# Mutating a nanobody against a DUF192 protein

The target is a DUF192 domain-containing protein from Roseibium aggregatum: MAAGGEIPLPTEDLTIATEKGPQQFTVEVAATDEQKAKGLMFRERMALNQGMLFLFQAAGERYFWMKNTPLSLDIIFIDDRGSIISIAEGTTPYSETVIPSQGAAKYVLELLAGTSRRLGIKPGDQVQSSSIK

The starting binder is a nanobody (VHH): QVQLVESGGGLVQPGGSLRLSCAASRSIFRFIAMGWYRQAPGKERESVASHFVDGLTKYADSVKGRFTISRDNAKNTVYLQMNSLKPEDTAVYYCTTLEPHTGRRSWGQGTQVTVSS

Predicted starting complex, target first:
């Protein structure tokens, strides 16, 4: 009998330094092309303090979409120094509209929609985790 | 896997026009963008134009106003209309795809464009 489960993504703690103080999350880490391509597709639940961090080998323009993605998300683009470049707030579930990074991003962070506004997360804020170096 | 076949290259005088075509072997709806890169002798491959699935287009500064990218989804084909060609546009032009999230690309074999008087 074949094992039916997928291997869980690794997780790590992540902190965003905001005007309201440090904001902490536990994020799944998508590092391989397969993991990044799937992202949060088909995911129907996520806790307010959870998210997904996408890792790239080098900074570059990134293009995301919400295809097959039931959760509305804030998509946060982060440069190679860990600074937030731009935020696509309140993305539309299932949409194939193109969401560009608007700059060279080495990391992308997906949080539940509304999190950025609620916690005061803005472009220029510093993101820290073990994967962001 | 997708196969990309470019056509329409050739020799043209400065100020002339060419239209490049790129036919894809599979539906292009799976890609977030299709586009053109070029590589001149001794130089690195550089982006020329991109056409995104939602209609957004982007151009290199050196070709803005002279080149127009378009796509025909029913034919799985992307086009590059090149007007007011200059000798510095001489290069092999490559059709490419862009996958969302990962940023991976597939490439065609290239078509030579030569602009010389």
């Amino acid at each position: 009998m074949a094992a039916g489960g997928e291997i869980p993504l690794p997780t790590e703690d992540l902190t965003i330094a905001t005007e309201k103080g440090p904001q902490q999350f536990t994020v799944e880490v998508a590092a391989t092309d397969e993991q990044k391509a799937k992202g949060l597709m088909f995911r129907e639940r996520m806790a307010l303090n959870q998210g997904m961090l996408f890792l790239f080998q080098a900074a570059g323009e990134r293009y995301f979409w919400m295809k097959n993605t039931p959760l509305s998300l804030d998509i946060i683009f982060i440069d190679d120094r860990g600074s937030i470049i731009s935020i696509a707030e309140g993305t539309t579930p299932y949409s194939e509209t193109v969401i560009p990074s608007q700059g060279a991003a080495k990391y992308v962070l997906e949080l539940l929609a509304g999190t950025s506004r609620r916690l005061g997360i803005k472009p220029g804020d510093q993101v820290q985790s073990s994967s962001i170096k | 896997q997708v196969q990309l076949v470019e056509s329409g290259g050739g020799l043209v005088q400065p100020g002339g026009s060419l239209r490049l075509s790129c036919a894809a072997s599979r539906s292009i709806f799976r890609f977030i963008a299709m586009g053109w890169y070029r590589q001149a002798p001794g130089k690195e491959r550089e982006s020329v134009a991109s056409h995104f699935v939602d209609g957004l287009t982007k151009y290199a500064d050196s070709v803005k106003g002279r080149f127009t990218i378009s796509r025909d989804n029913a034919k799985n084909t992307v086009y590059l209309q090149m007007n007011s060609l200059k000798p510095e546009d001489t290069a092999v032009y490559y059709c490419t795809t862009l996958e969302p999230h990962t940023g991976r690309r597939s490439w065609g074999q290239g078509t030579q464009v030569t602009v010389s008087s």

The site on the target combines loop residues, including Y63, F64, W65 and V98, with a helical stretch bearing D33, K36 and A37. All three of the nanobody's binding loops, CDR1 to CDR3, meet the target's loops, and CDR3 also reaches the helix.

Residues are numbered sequentially along each chain, not by an antibody scheme, and all mutations are in the binder. Every structure and every effect on binding described here is a computational prediction, not a measurement. Each mutant is built on the current lead, initially the starting nanobody, and compared with it.

## D to K at position 54 and T to R at position 102

What happens when CDR2 and CDR3 each receive a long, positive side chain?

Result: Predicted binding is greatly reduced, and the lead stands. Binder D54 rests against target V98 and hydrogen-bonds to its backbone, while binder T102 fits against target D33, K36 and A37. The mutant cannot be placed reliably. A lost hydrogen bond or crowding at the helix could be responsible, but the two mutations cannot be separated.

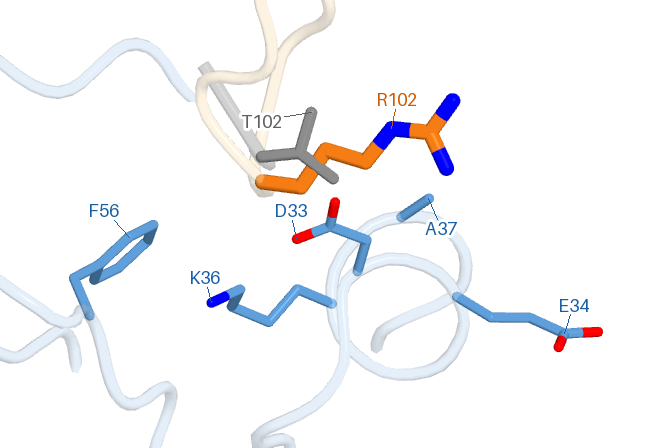
T to R at position 102, with the old side chain gray, the new one orange, and target D33, E34, K36, A37 and F56 blue. In every panel, a dashed line is a polar contact in that particular model; only those that persist from model to model count as bonds in the text.

## D to E at position 54 and L to I at position 98

How does the binder respond to a longer acid in CDR2 and a leucine isomer in CDR3?

Result: The modelled interaction gets much weaker, so neither mutation is kept. In the lead, D54 bonds to the backbone of target V98, and binder L98 lies against target Y63. No dependable complex emerges for the mutant. Charge and hydrophobicity are preserved, which suggests that shape matters at one or both positions.

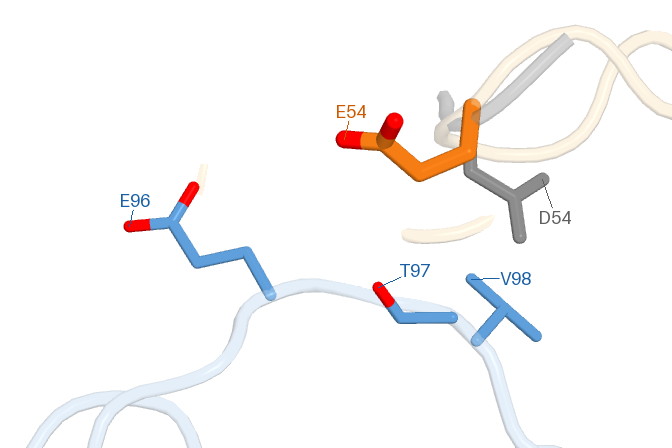
D to E at position 54, beside target E96, T97 and V98.

## P to A at position 100

What follows from replacing this CDR3 proline with alanine?

Result: Predicted binding is improved, and this mutant becomes the current lead. Alanine sits against target W65, as proline does. Elsewhere, binder K58 loses a salt bridge to target E61, so the contacts do not explain the gain. Removing the proline ring may let the loop settle more comfortably.

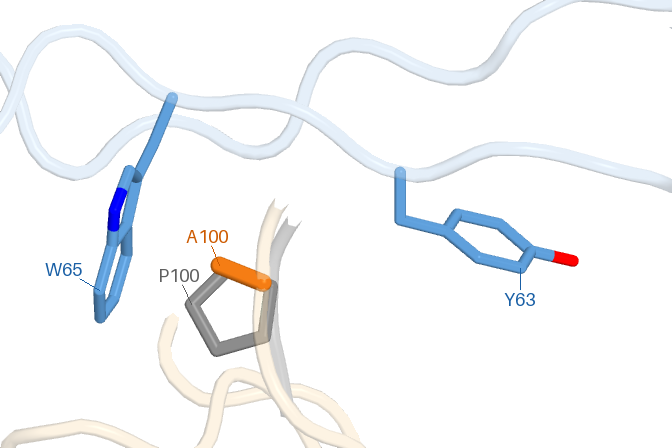
P to A at position 100, with target Y63 and W65.

## G to S at position 103

Does adding a small side chain at this CDR3 glycine matter?

Result: Predicted binding falls sharply, and glycine stays. Binder G103 has no consistent contact with the target, yet the serine mutant has no reliable placement. Glycine allows backbone angles that other residues disfavor, and the loop may need them here.

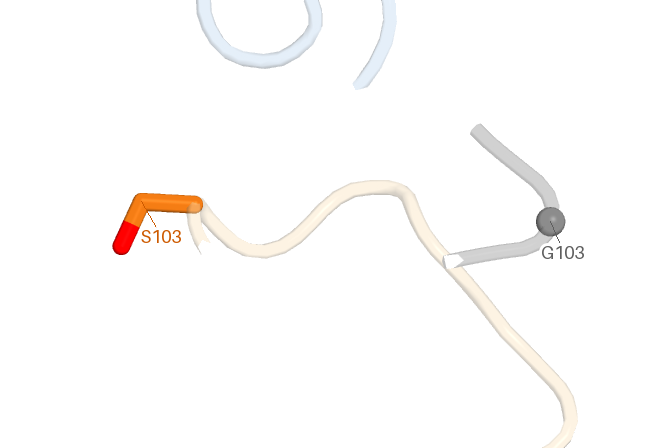
G to S at position 103, laid onto the earlier design's pose, with no target residue near enough to draw.

## I to M at position 32

How does a longer, more flexible hydrophobic residue fare in CDR1?

Result: The modelled interaction gets weaker, and the lead keeps isoleucine. Binder I32 nestles among target Y63, W65 and V98. Methionine retains those neighbors and also reaches target F64. The added contact brings no net benefit, perhaps because the stiffer, branched isoleucine fits with less loss of freedom.

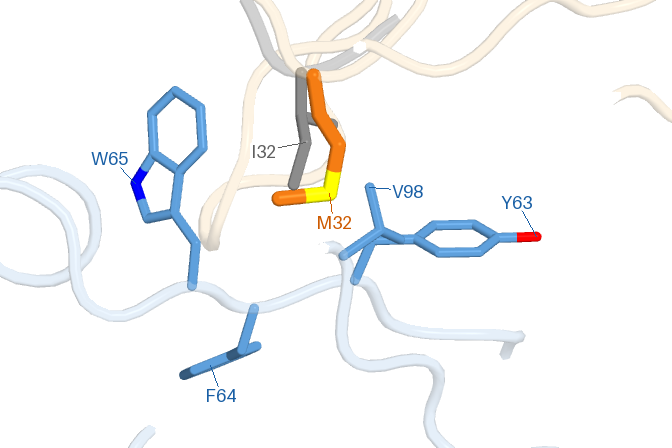
I to M at position 32, among target Y63, F64, W65 and V98.

## R to Y at position 104

What if an aromatic ring replaces this positive charge in CDR3?

Result: There is a large drop in predicted binding, and the mutation is discarded. Binder R104 lies along target D33 and forms a salt bridge with it. The mutant's position on the target is uncertain, but tyrosine cannot supply that charge pairing, a plausible reason for the loss.

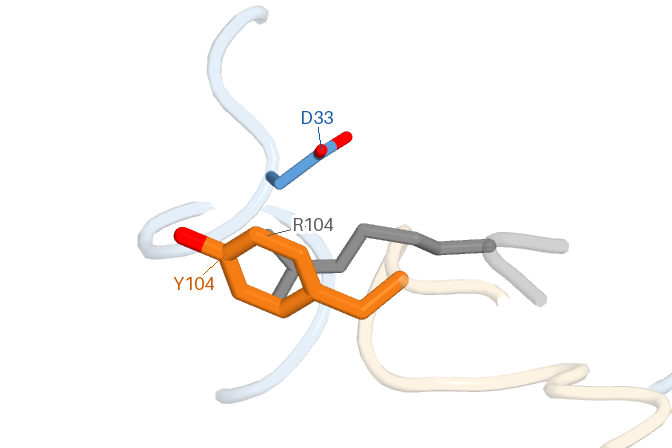
R to Y at position 104, laid onto the earlier design's pose near target D33.

## A to G at position 100

What does removing the remaining methyl group do?

Result: Predicted binding is strongly reduced, so alanine remains. Binder A100 contacts target W65, whereas the glycine mutant yields no trustworthy complex. Glycine offers no side chain to the tryptophan and makes a backbone more flexible, and either effect could contribute.

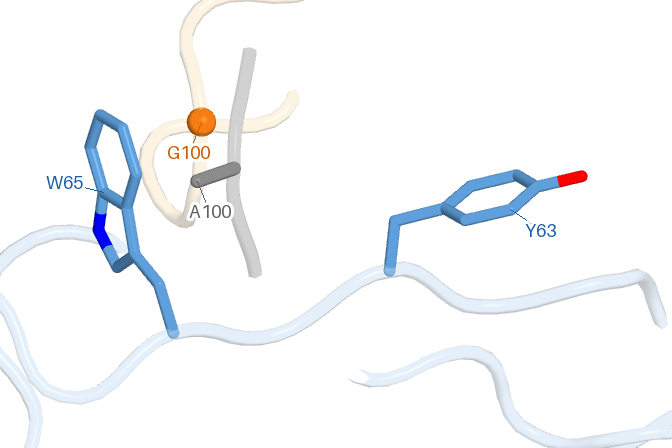
A to G at position 100, laid onto the earlier design's pose with target Y63 and W65.

## E to D at position 99 and G to S at position 103

How does serine at 103 behave alongside a shorter acid in CDR3?

Result: The modelled interaction is far weaker, and both mutations are dropped. Neither original residue contacts the target consistently, and the mutant cannot be positioned with confidence. The serine causes a large loss alone and may suffice here, so the effect of aspartate remains unknown.

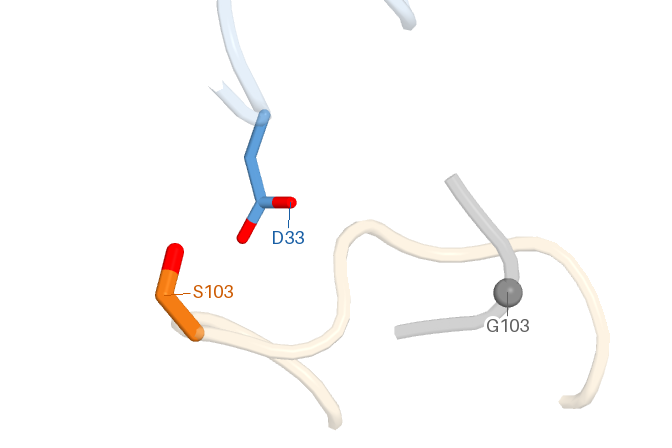
G to S at position 103 in the double mutant, laid onto the earlier design's pose with target D33.

## K to L at position 58 and H to F at position 101

What comes of making a polar contact in CDR2 and another in CDR3 hydrophobic?

Result: Predicted binding is much reduced, leaving the lead in place. Binder K58 hydrogen-bonds to target Y63, which leucine only grazes. Binder H101 hydrogen-bonds to the backbones of target K36 and W65. Phenylalanine loses those bonds, although it keeps the main-chain bond to target Y63 and presses against K36, A37, M41, F64 and W65. Nonpolar contact seems a poor substitute for the hydrogen bonds, though neither mutation is isolated.

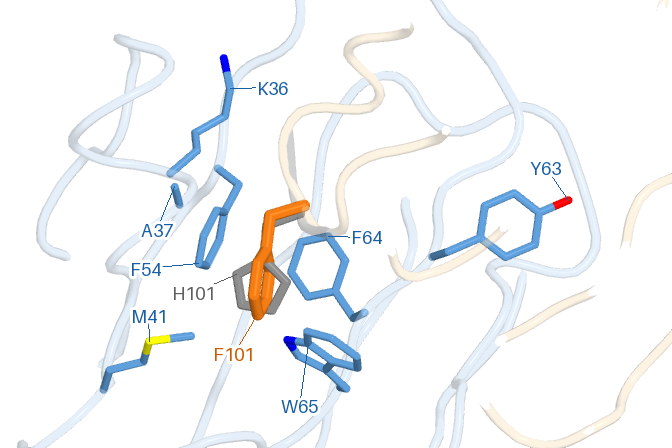
H to F at position 101, with target K36, A37, M41, F54, Y63, F64 and W65.

## R to P at position 30 and V to K at position 53

What happens when CDR1 gives up a positive charge and CDR2 gains one?

Result: The modelled interaction gets stronger, and both mutations enter the current lead. Binder R30 only brushes target W65, and proline makes similarly faint contact with W65 and K67. At binder position 53, valine's contact with target W65 gives way to a salt bridge between lysine and target E96. That bridge is an attractive explanation, but proline may also help by stiffening CDR1, so the credit belongs to the pair.

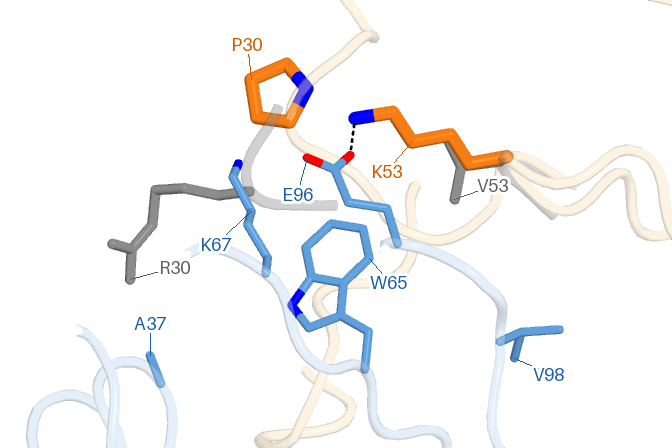
V to K at position 53 and R to P at position 30, with target A37, W65, K67, E96 and V98.

## P to E at position 30 and L to Y at position 56

How do an acid in CDR1 and an aromatic residue in CDR2 affect the complex?

Result: Predicted binding is essentially unchanged, and the lead is retained. Glutamate keeps proline's light touch on target W65 but loses that on K67. Tyrosine lies more fully against target V98 than binder L56 does. These positions may be tolerant, or the two effects may cancel.

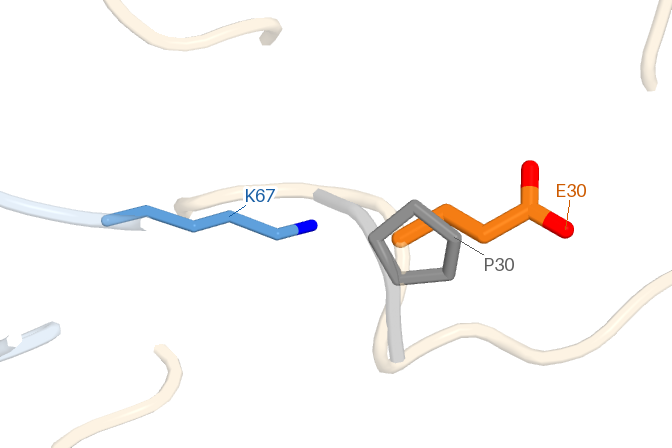
P to E at position 30, near target K67.

## F to T at position 29

What is the effect of exchanging this CDR1 ring for a small polar side chain?

Result: Predicted binding improves, making this mutant the current lead. Neither residue holds a lasting contact with the target, so the contacts offer no explanation. An indirect effect on the shape of CDR1 is possible.

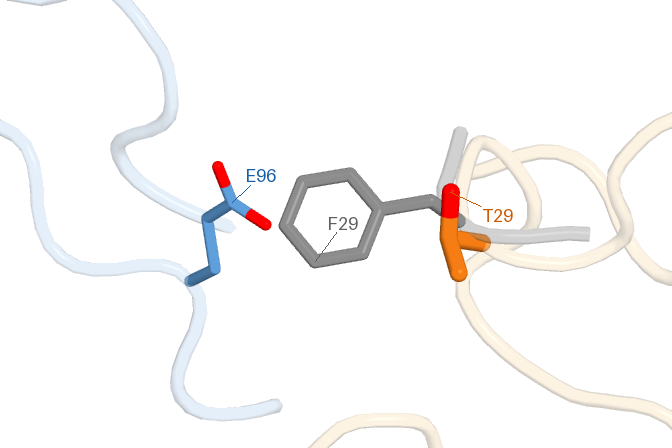
F to T at position 29, with target E96.

## H to W at position 101

How does a larger nitrogen-containing ring compare with histidine in CDR3?

Result: The modelled interaction becomes much weaker, and histidine stays. Tryptophan keeps the main-chain bond to target Y63 and the contact with F64, and spreads against A37, M41, F54 and W65. However, the hydrogen bonds to the backbones of target K36 and W65 disappear, as they do with phenylalanine. This single mutation suggests that the pocket favors a compact ring able to satisfy those backbone groups.

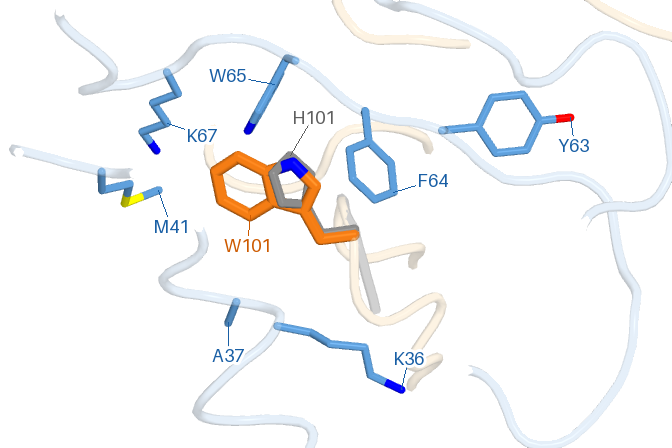
H to W at position 101, with target K36, A37, M41, Y63, F64, W65 and K67.

## A to W at position 100

What if the binder presents a tryptophan to target W65?

Result: Predicted binding drops steeply, and the lead keeps alanine. Binder A100 fits against W65, but no convincing arrangement is found for the mutant. The large ring probably lacks room. Since alanine also outperforms proline and glycine, a small side chain with ordinary backbone flexibility appears to suit this position.

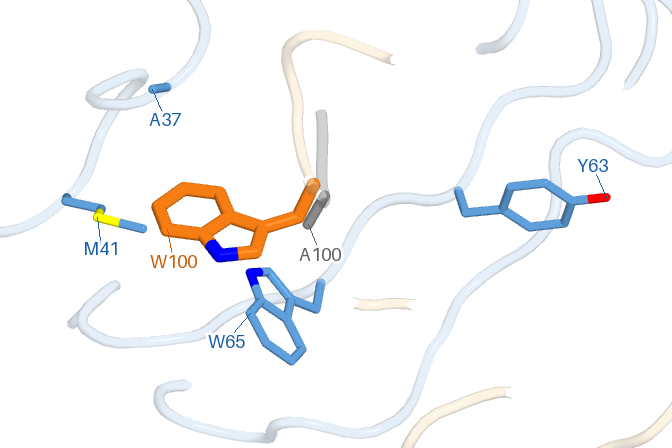
A to W at position 100, with target A37, M41, Y63 and W65.

## L to F at position 98

How does an aromatic partner for target Y63 compare with an aliphatic one?

Result: Predicted binding is greatly reduced, so leucine is retained. Both side chains lie against Y63, and the contacts do not account for the difference. The wider, rigid ring may disturb neighboring binder residues.

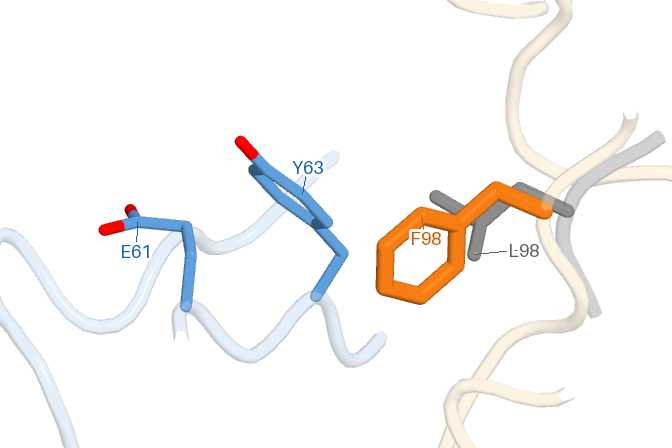
L to F at position 98, beside target E61 and Y63.

## The final design and what the target wants

The best design overall is: QVQLVESGGGLVQPGGSLRLSCAASRSITPFIAMGWYRQAPGKERESVASHFKDGLTKYADSVKGRFTISRDNAKNTVYLQMNSLKPEDTAVYYCTTLEAHTGRRSWGQGTQVTVSS

It carries F to T at position 29, R to P at position 30, V to K at position 53 and P to A at position 100. Its predicted binding is much improved over the start, and its interface is modelled with confidence.

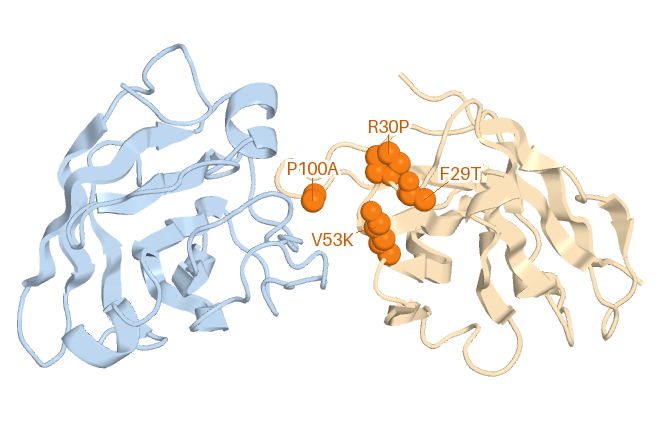
The whole final complex, with the target pale blue, the binder pale orange and side chains that differ from the start as orange spheres.

The predictions favor hydrophobic cover for target Y63, W65 and V98, supplied by binder I32, F52, L56, L98 and A100. Among the residues tried, they prefer isoleucine at 32, leucine at 98 and alanine at 100.

Around this patch they favor well-matched polar groups. Binder H101 bonds to the backbones of target K36, Y63 and W65, while binder T102 rests on the helix and R104 pairs with target D33. Binder D54 bonds to the backbone of target V98, and binder K58 to target Y63. Binder K53 pairs with target E96, despite the like charge of target K67 nearby. Evidence for positions 30, 53, 54, 56, 58 and 102 comes only from double mutants, and F52 is never varied.

Away from direct contact, the predictions favor threonine over phenylalanine at 29 and glycine over serine at 103. They disfavor bulkier rings at 98, 100 and 101, glycine at 100, and giving up a hydrogen bond or the salt bridge to target D33 for more hydrophobic surface.